The target is an archaeal secondary thiamine-phosphate synthase enzyme, with this sequence: MKLKIETSKRIELIDITQEAQEEVRISGIQEGICIISARHTTAGIIINENESGLKEDILNLLERLVPPGAGYKHDRIDNNADAHLKAVLLGTSETLPVVQGKLELGTWQSIFFAEMDGPRQRTVNLTILKIA

The starting binder is a nanobody, numbered sequentially along its chain: ELQLVESGGGLVQAGGSLTVSCAASGFTVSEWAVGWSRQAPGKERELVAGITARGGTNYADTVKGRFTISRDNAKNTLYLQMNSLKPEDTAMYYCARSFIDTAFRPSGIDYWGQGTQVTVSG

Computed backbone of the complex, before any changes:
């Protein structure tokens, strides 16, 4: 099942934790596995703390590691090699247990959709598998 | 260019009913999460009702059972039917859109209308 997101910046983190929990609740699955994936080569899924300073630090780190326009060969075709490389660093999916009808998240864990080449309309897939 | 234009506000007696509407342009109402917030004088804006792209609805506890959100896809228009109105429902009512199609919540709203005034007299 799918979430549609309209991103507004070239690079941003969007907290989708509430939406993911709601989809697990709607599924009726009490014990299982939820796979959360971005179906895009320039976006990722990460889990970390939803604190404004940390979110800025994450984005600034990615900009330092993969600056735009740093002579990447992919930029000969598209102007977004940095976005692809950032997505490689982040990964495009996360997997979480479903326990008692909820995603098993620690107190400080939020699920972020990471836009690396926005603004765009993006899709996040949630696959919920029952194990009992 | 996205626009949300509210109408249908006015003065109504306590216990009465009123429908407010929101004409949307620049996006398709049925493809996004949309809804209503309100702001009473001297108070913070509060979520009233939302409807997601898949038709799921949510309501503030203060309006459950009295207010109904709906949409007309042919007219690209969102409605709020308000029944059993109370003086505390007096507020400016704002139409809004979420940037996430499955959720209408305060942190996800990216567009607001100008508002329509609803005044409930006792």
């Amino acid at each position: 099942m799918k979430l549609k997101i309209e991103t507004s910046k070239r690079i941003e983190l969007i907290d989708i934790t509430q939406e993911a929990q709601e989809e697990v609740r709607i599924s009726g699955i009490q014990e299982g596995i939820c796979i959360i994936s971005a179906r895009h080569t320039t976006a990722g899924i990460i889990i970390n703390e939803n604190e404004s300073g940390l979110k800025e630090d994450i984005l600034n780190l990615l900009e330092r590691l993969v600056p735009p326009g740093a002579g990447y060969k992919h930029d000969r075709i598209d102007n977004n090699a940095d976005a692809h490389l950032k997505a490689v660093l982040l990964g495009t999916s996360e997997t979480l247990p479903v326990v008692q009808g909820k995603l098993e998240l620690g107190t400080w864990q939020s699920i972020f959709f990471a836009e690396m080449d926005g603004p765009r309309q993006r899709t996040v897939n949630l696959t919920i598998l029952k194990i009992a | 260019e996205l626009q949300l234009v509210e109408s249908g506000g006015g003065l109504v007696q306590a216990g009465g009913s009123l429908t407010v509407s929101c004409a949307a342009s620049g996006f398709t109402v049925s493809e996004w999460a949309v809804g209503w917030s309100r702001q009473a004088p001297g108070k913070e804006r509060e979520l009233v009702a939302g409807i997601t792209a898949r038709g799921g609805t949510n309501y503030a506890d203060t309006v459950k059972g009295r207010f109904t959100i709906s949409r007309d896809n042919a007219k690209n228009t969102l409605y709020l039917q308000m029944n059993s109105l109370k003086p505390e429902d007096t507020a400016m009512y704002y139409c809004a859109r979420s940037f996430i199609d499955t959720a209408f919540r305060p942190s996800g709203i990216d567009y607001w209308g100008q508002g329509t005034q609803v005044t409930v007299s006792g």

All structures and binding effects described here are computed predictions, and none has been measured.

What happens when the binder's Gly108, in the CDR3 loop, is swapped to Met? Predicted binding is greatly improved. The starting design cannot be placed on the target with confidence, whereas this candidate can. Met108 only grazes the target's Asp15 and Glu19, so its contacts hardly explain the gain, though replacing a flexible glycine may steady the loop. This becomes the best design so far.

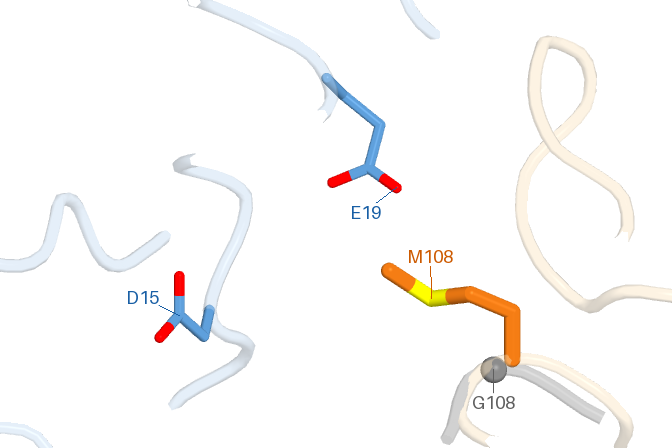
Gly108 to Met is shown with the target's Asp15 and Glu19, with the old residue in gray, the new one in orange and target residues in blue. Only one of the repeated predictions is pictured each time, with dashes for its possible hydrogen bonds; a bond that most other predictions lack is treated as absent in the text.

How does the binder respond to swapping Arg54 to Asn in CDR2? Predicted affinity falls sharply. Arg54 forms a salt bridge with the target's Glu23, hydrogen-bonds to the backbone of its Lys2 and rests against its Met1. With Asn, no reliable binding position emerges, probably because a short, neutral side chain cannot replace these links and no neighbor makes up for them. Arg54 stays.

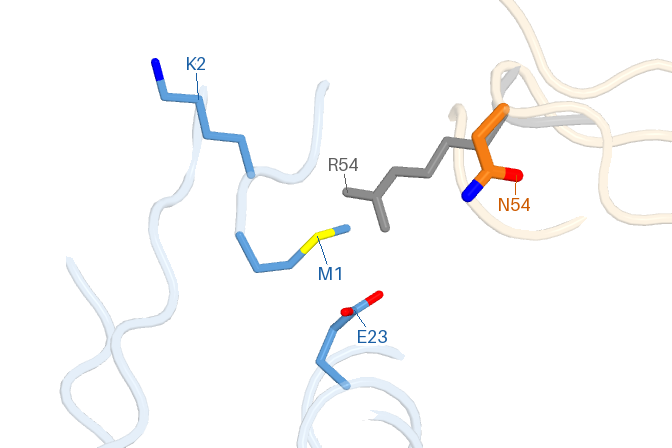
Arg54 to Asn is overlaid on the earlier design's pose, beside the target's Met1, Lys2 and Glu23.

What is the effect of Phe99 to Arg in the binder's CDR3? The modelled interaction gets stronger. Phe99 lies against the target's Ile5 and Ile14 and pairs backbone to backbone with its Glu6. Arg keeps that pairing and the Ile14 contact, gives up Ile5, and adds a hydrogen bond to the target's Ser8 and a salt bridge to its Glu12. The binder's Met108 also settles against Ile14. A long side chain with a polar tip seems to suit this partly polar spot, and Arg99 is carried forward.

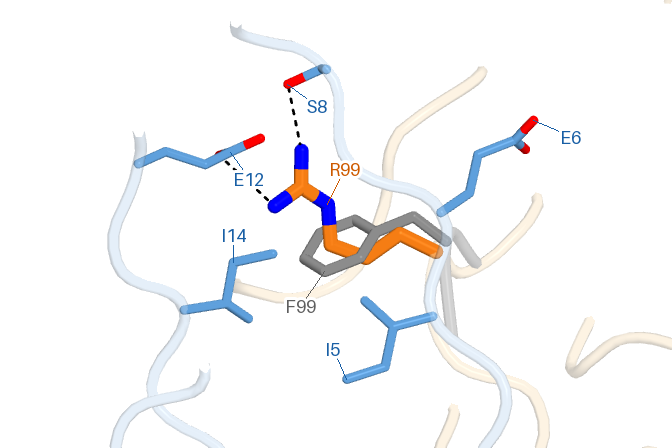
Phe99 to Arg is shown with the target's Ile5, Glu6, Ser8, Glu12 and Ile14.

What follows from swapping Arg105 to Pro, further along CDR3? This is predicted to impair binding severely. Arg105 forms a salt bridge with the target's Glu19, hydrogen-bonds to the backbone of its Asp15, and both touches and hydrogen-bonds to its Gln18. Proline has no charge, donates no hydrogen bonds and constrains the backbone, any of which could explain why the candidate has no dependable fit. The swap is dropped.

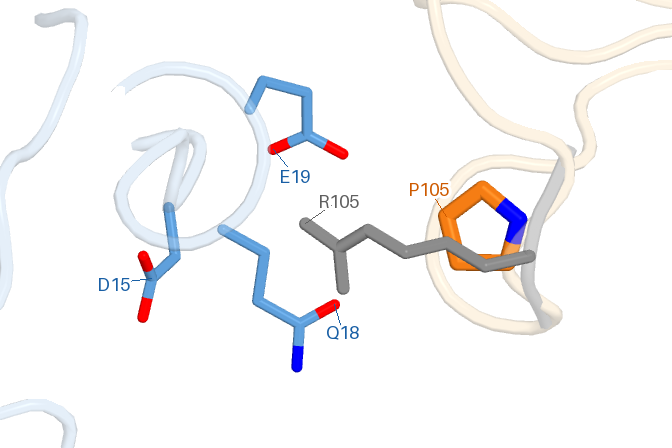
Arg105 to Pro is overlaid on the earlier design's pose, beside the target's Asp15, Gln18 and Glu19.

How does a candidate with Thr102 to Met in CDR3 fare? Predicted binding is essentially unchanged. Thr102 sits against the target's Leu3, and the longer Met keeps that contact while also reaching the target's Met1. Extra nonpolar contact at the very end of the target chain apparently adds little, and the best design so far keeps Thr102.

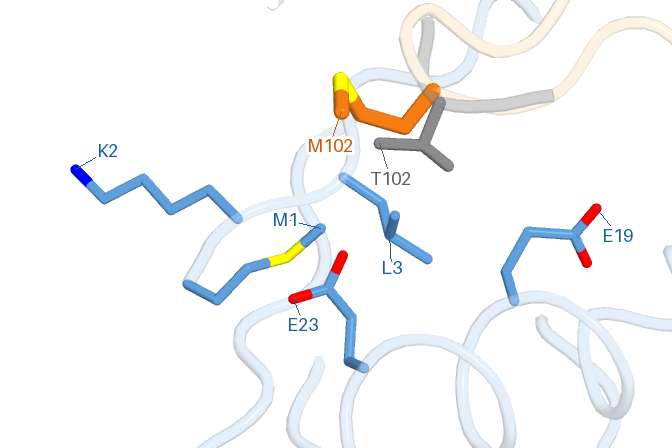
Thr102 to Met is shown with the target's Met1, Lys2, Leu3, Glu19 and Glu23.

What do Arg97 to Asn and Asp101 to Thr, both in CDR3, do together? The pair is predicted to be very harmful. The binder's Arg97 forms a salt bridge with the target's Glu6. The binder's Asp101 lies against the target's Lys4 and hydrogen-bonds to that residue's backbone, partly through its own backbone. After the swaps, the complex cannot be modelled with confidence. Losing the charge pair or disturbing the backbone pairing could be responsible, but this candidate cannot separate the two. Neither swap is kept.

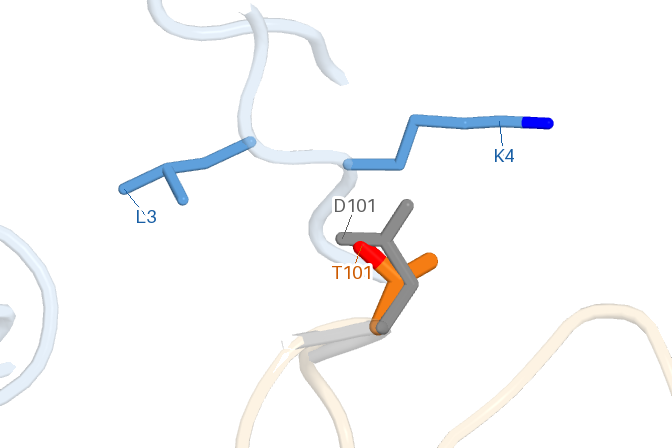
Asp101 to Thr is shown with the target's Leu3 and Lys4.

What happens with Arg105 to Tyr in the binder's CDR3? The modelled interaction gets much weaker. Tyr hydrogen-bonds to the target's Gln18 and Glu19 and leans on Glu19, but the salt bridge and the bond to the target's Asp15 backbone are gone. Elsewhere, the binder's Arg54 trades contact with the target's Met1 for a hydrogen bond to its Lys2 backbone. Neutral hydrogen bonds appear to be a poor substitute for a positive charge on this acidic patch, so Arg105 remains.

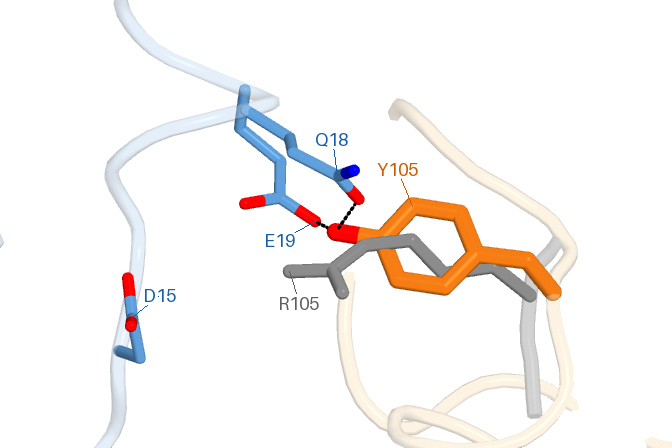
Arg105 to Tyr is shown with the target's Asp15, Gln18 and Glu19.

How does Ile100 to Tyr, in CDR3, affect the binder? Predicted binding is greatly reduced. Ile100 nestles against the target's Leu3 and Ile5, on a strand, and its Glu19, on a helix. The Tyr candidate finds no convincing placement, which suggests that the space between strand and helix cannot take a large ring with a polar tip. Ile100 is retained.

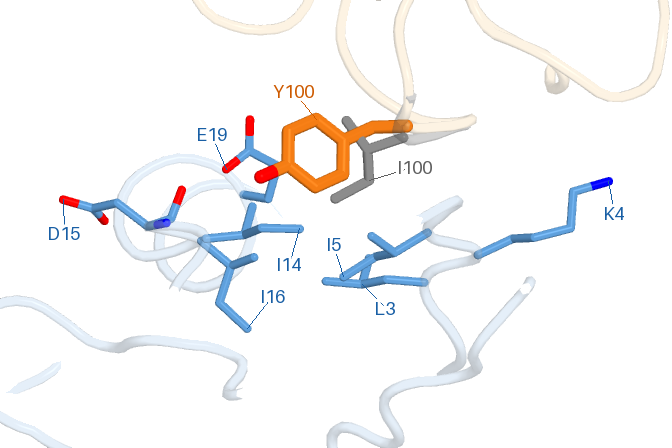
Ile100 to Tyr is overlaid on the earlier design's pose, among target residues including Leu3, Ile5, Ile16 and Glu19.

What comes of swapping the binder's Arg99 to Gln in CDR3? The swap is predicted to be harmless, with no clear gain. Gln keeps the backbone pairing with the target's Glu6 and adds a hydrogen bond to that backbone, but loses the links to the target's Ser8, Glu12 and Ile14. The binder's Arg54 also gains a bond to the target's Lys2 backbone. The Glu12 salt bridge therefore looks dispensable, perhaps because the new bonds offset it. The best design so far keeps Arg99.

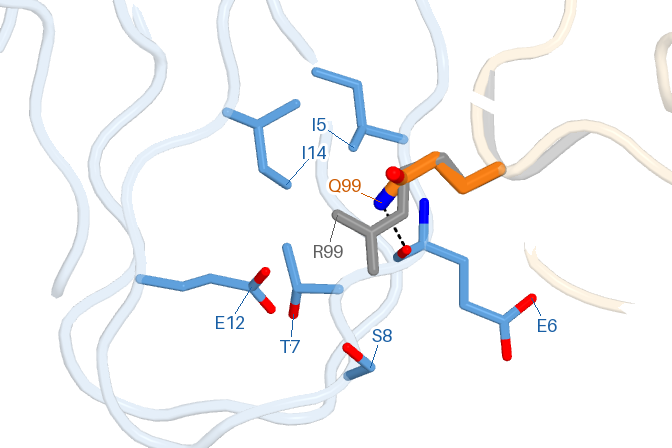
Arg99 to Gln is shown with target residues including Glu6, Ser8, Glu12 and Ile14.

What is the result of combining Asp101 to Gly with Asp110 to Gly in CDR3? Predicted affinity falls steeply. Gly101 keeps the backbone pairing with the target's Lys4 but loses the other contacts Asp makes there. Gly110 removes a negative charge near the target's Glu6 and makes no lasting contact itself. The binder's Tyr111 now touches and hydrogen-bonds to Glu6, while its Glu31 loses a hydrogen bond to Lys4 and its Arg99 leaves the target's Ile14. A poorer hold on Lys4 or a floppier loop may be the cause, though neither swap is tested alone. Both are discarded.

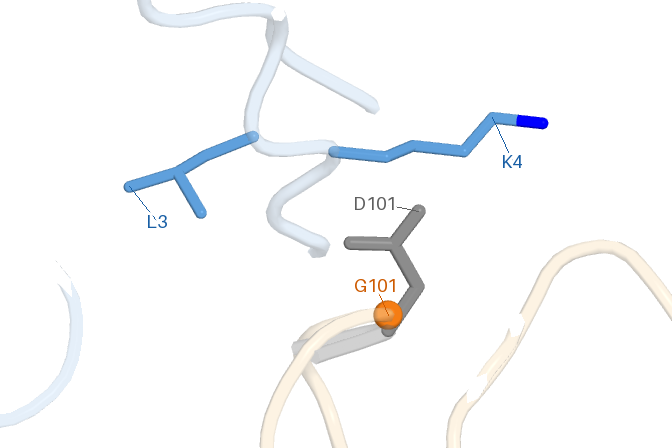
Asp101 to Gly is shown with the target's Leu3 and Lys4.

Where does Arg105 to Ser, in CDR3, leave the binder? It is predicted to impair binding heavily. No trustworthy arrangement of the complex emerges. Small, neutral Ser probably cannot span the target's Asp15, Gln18 and Glu19 as Arg does, and the swap is set aside.

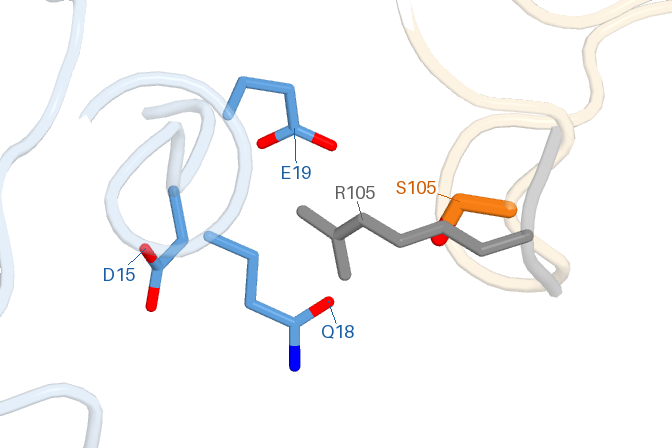
Arg105 to Ser is overlaid on the earlier design's pose, beside the target's Asp15, Gln18 and Glu19.

What does Arg105 to His do at the same binder position? Predicted binding is reduced, though less drastically than with Pro, Tyr or Ser. His hydrogen-bonds to the target's Glu19, but makes no salt bridge and loses the links to its Asp15 and Gln18. Being shorter and mostly uncharged, it seems to do only part of arginine's job. Arg105 is kept.

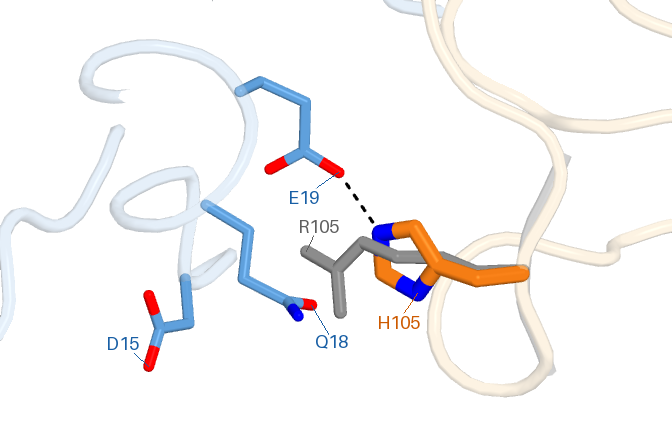
Arg105 to His is shown with the target's Asp15, Gln18 and Glu19.

What is the effect of Ile100 to Lys in the binder's CDR3? The modelled interaction gets far weaker, and the candidate cannot be positioned with any certainty. Lys would bring a charge into the spot where Ile meets the target's nonpolar Leu3 and Ile5. Burying that charge probably costs more than any pairing with the target's nearby Glu19 could repay. Ile100 stays.

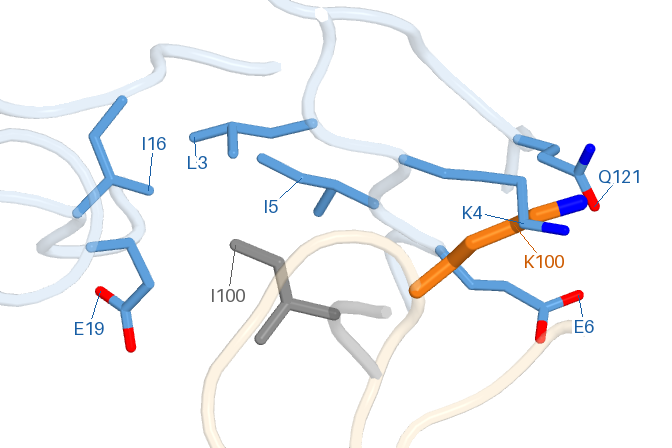
Ile100 to Lys is overlaid on the earlier design's pose, among target residues including Leu3, Ile5, Ile16 and Glu19.

How does a candidate carrying Gly56 to Arg in CDR2 and Ala103 to Ser in CDR3 compare? Predicted affinity rises markedly. Gly56 has no persistent contact, whereas Arg56 forms a salt bridge with the target's Glu23 and lies against its Ile26. Ser103 keeps alanine's contact with the target's Glu19 and adds a hydrogen bond to it. Both swaps plausibly suit this acidic helix, and since they arrive together, neither can take the credit alone. Both enter the best design so far.

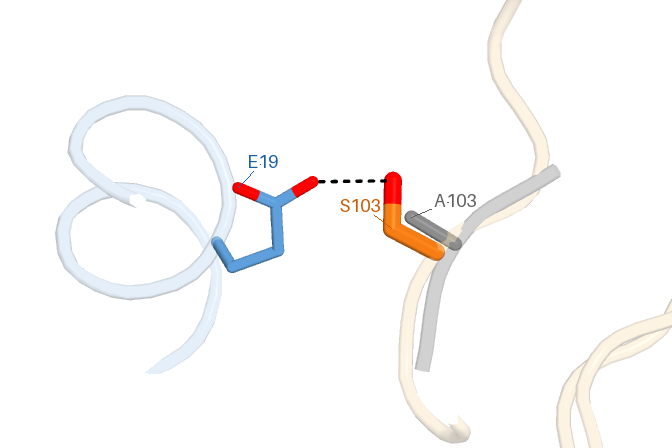
Ala103 to Ser is shown with the target's Glu19.

What happens when Ile100 to Val is paired with Thr102 to Ala in CDR3? Predicted binding is about the same. Val100 still sits against the target's Leu3 and Ile5, though it no longer reaches Glu19, and Ala102 only brushes Leu3. A compact, branched, nonpolar side chain seems to be enough at position 100, while size appears to matter little at position 102. The best design so far keeps Ile100 and Thr102.

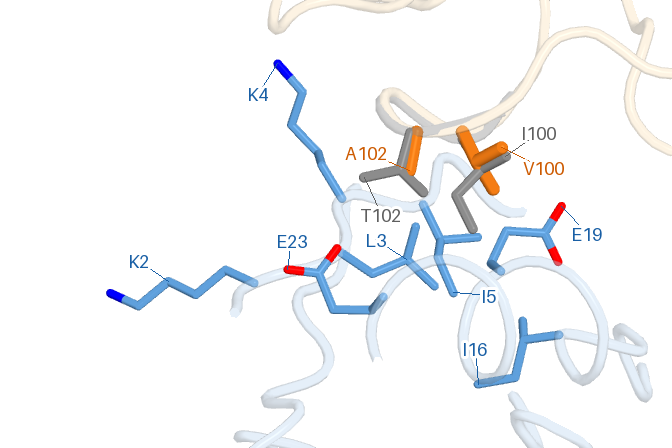
Ile100 to Val and Thr102 to Ala are shown with target residues including Leu3, Ile5 and Glu19.

How does the binder fare with Asp110 to Leu in CDR3? The swap is predicted to be helpful. Asp110 holds a negative charge close to the target's equally negative Glu6, whereas Leu rests against that residue. The binder's Arg99 now also touches Glu6 and hydrogen-bonds to its backbone, and the binder's Tyr111 gains a hydrogen bond to Glu6. The likely benefit is that Leu removes the repulsion while, unlike Gly, still offering a side chain for contact. Leu110 is carried forward.

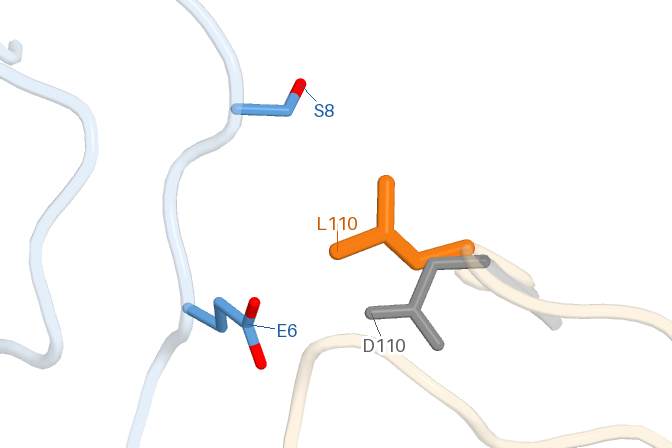
Asp110 to Leu is shown with the target's Glu6 and Ser8.

What follows from swapping the binder's Arg54 to Asp in CDR2? Predicted affinity is roughly unchanged. Asp54 gives up the salt bridge with the target's Glu23 and makes no stable contact, but the binder's Arg56, which in the best design so far has shifted to the target's Glu22, takes up a bridge to Glu23. That backup may explain the contrast with Arg54 to Asn, made when position 56 was still Gly. With nothing gained, Arg54 stays.

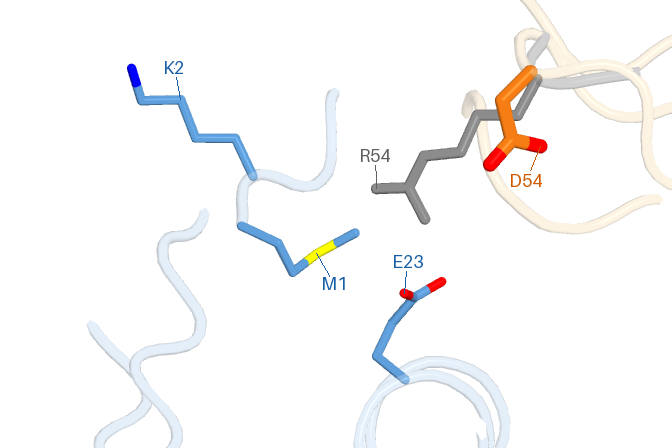
Arg54 to Asp is shown with the target's Met1, Lys2 and Glu23.

The best design overall carries Gly56 to Arg, Phe99 to Arg, Ala103 to Ser, Gly108 to Met and Asp110 to Leu. Its interface is modelled with confidence, and its predicted binding is greatly improved over the start. Its sequence is: ELQLVESGGGLVQAGGSLTVSCAASGFTVSEWAVGWSRQAPGKERELVAGITARGRTNYADTVKGRFTISRDNAKNTLYLQMNSLKPEDTAMYYCARSRIDTSFRPSMILYWGQGTQVTVSG

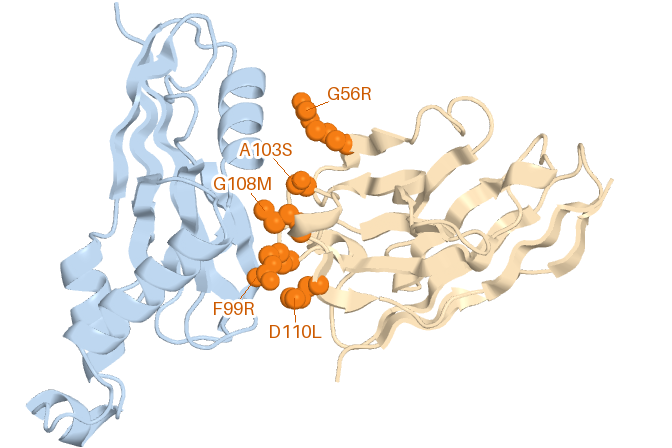
The whole final complex is shown with the target in pale blue, the binder in pale orange and the side chains that differ from the start as orange spheres.

The predictions favor a binder whose CDR3 pairs backbone to backbone with the target's strand at Lys4 and Glu6 and offers positive charge to the acidic helix beside it. Binder position 100 needs a compact nonpolar side chain, Ile or Val, against the target's Leu3 and Ile5. Position 105 needs Arg to span the target's Asp15, Gln18 and Glu19. CDR2 appears to need at least one Arg, at 54 or 56, within reach of the target's Glu23. Position 99 suits a long polar residue such as Arg or Gln. Met does far better than Gly at 108, where it ends up against the target's Ile14 and Ile16, and Leu does better than Asp at 110. The binder's Arg97, Asp101 and Ser103 are worth keeping, although each is changed only alongside another swap, while position 102 is tolerant.

The predictions disfavor a bulky or charged residue at binder position 100, every tested replacement of Arg105, and the loss of Arg54 when no neighboring Arg can cover for it. They also argue against an acidic side chain beside the target's Glu6 and against glycines at both 101 and 110.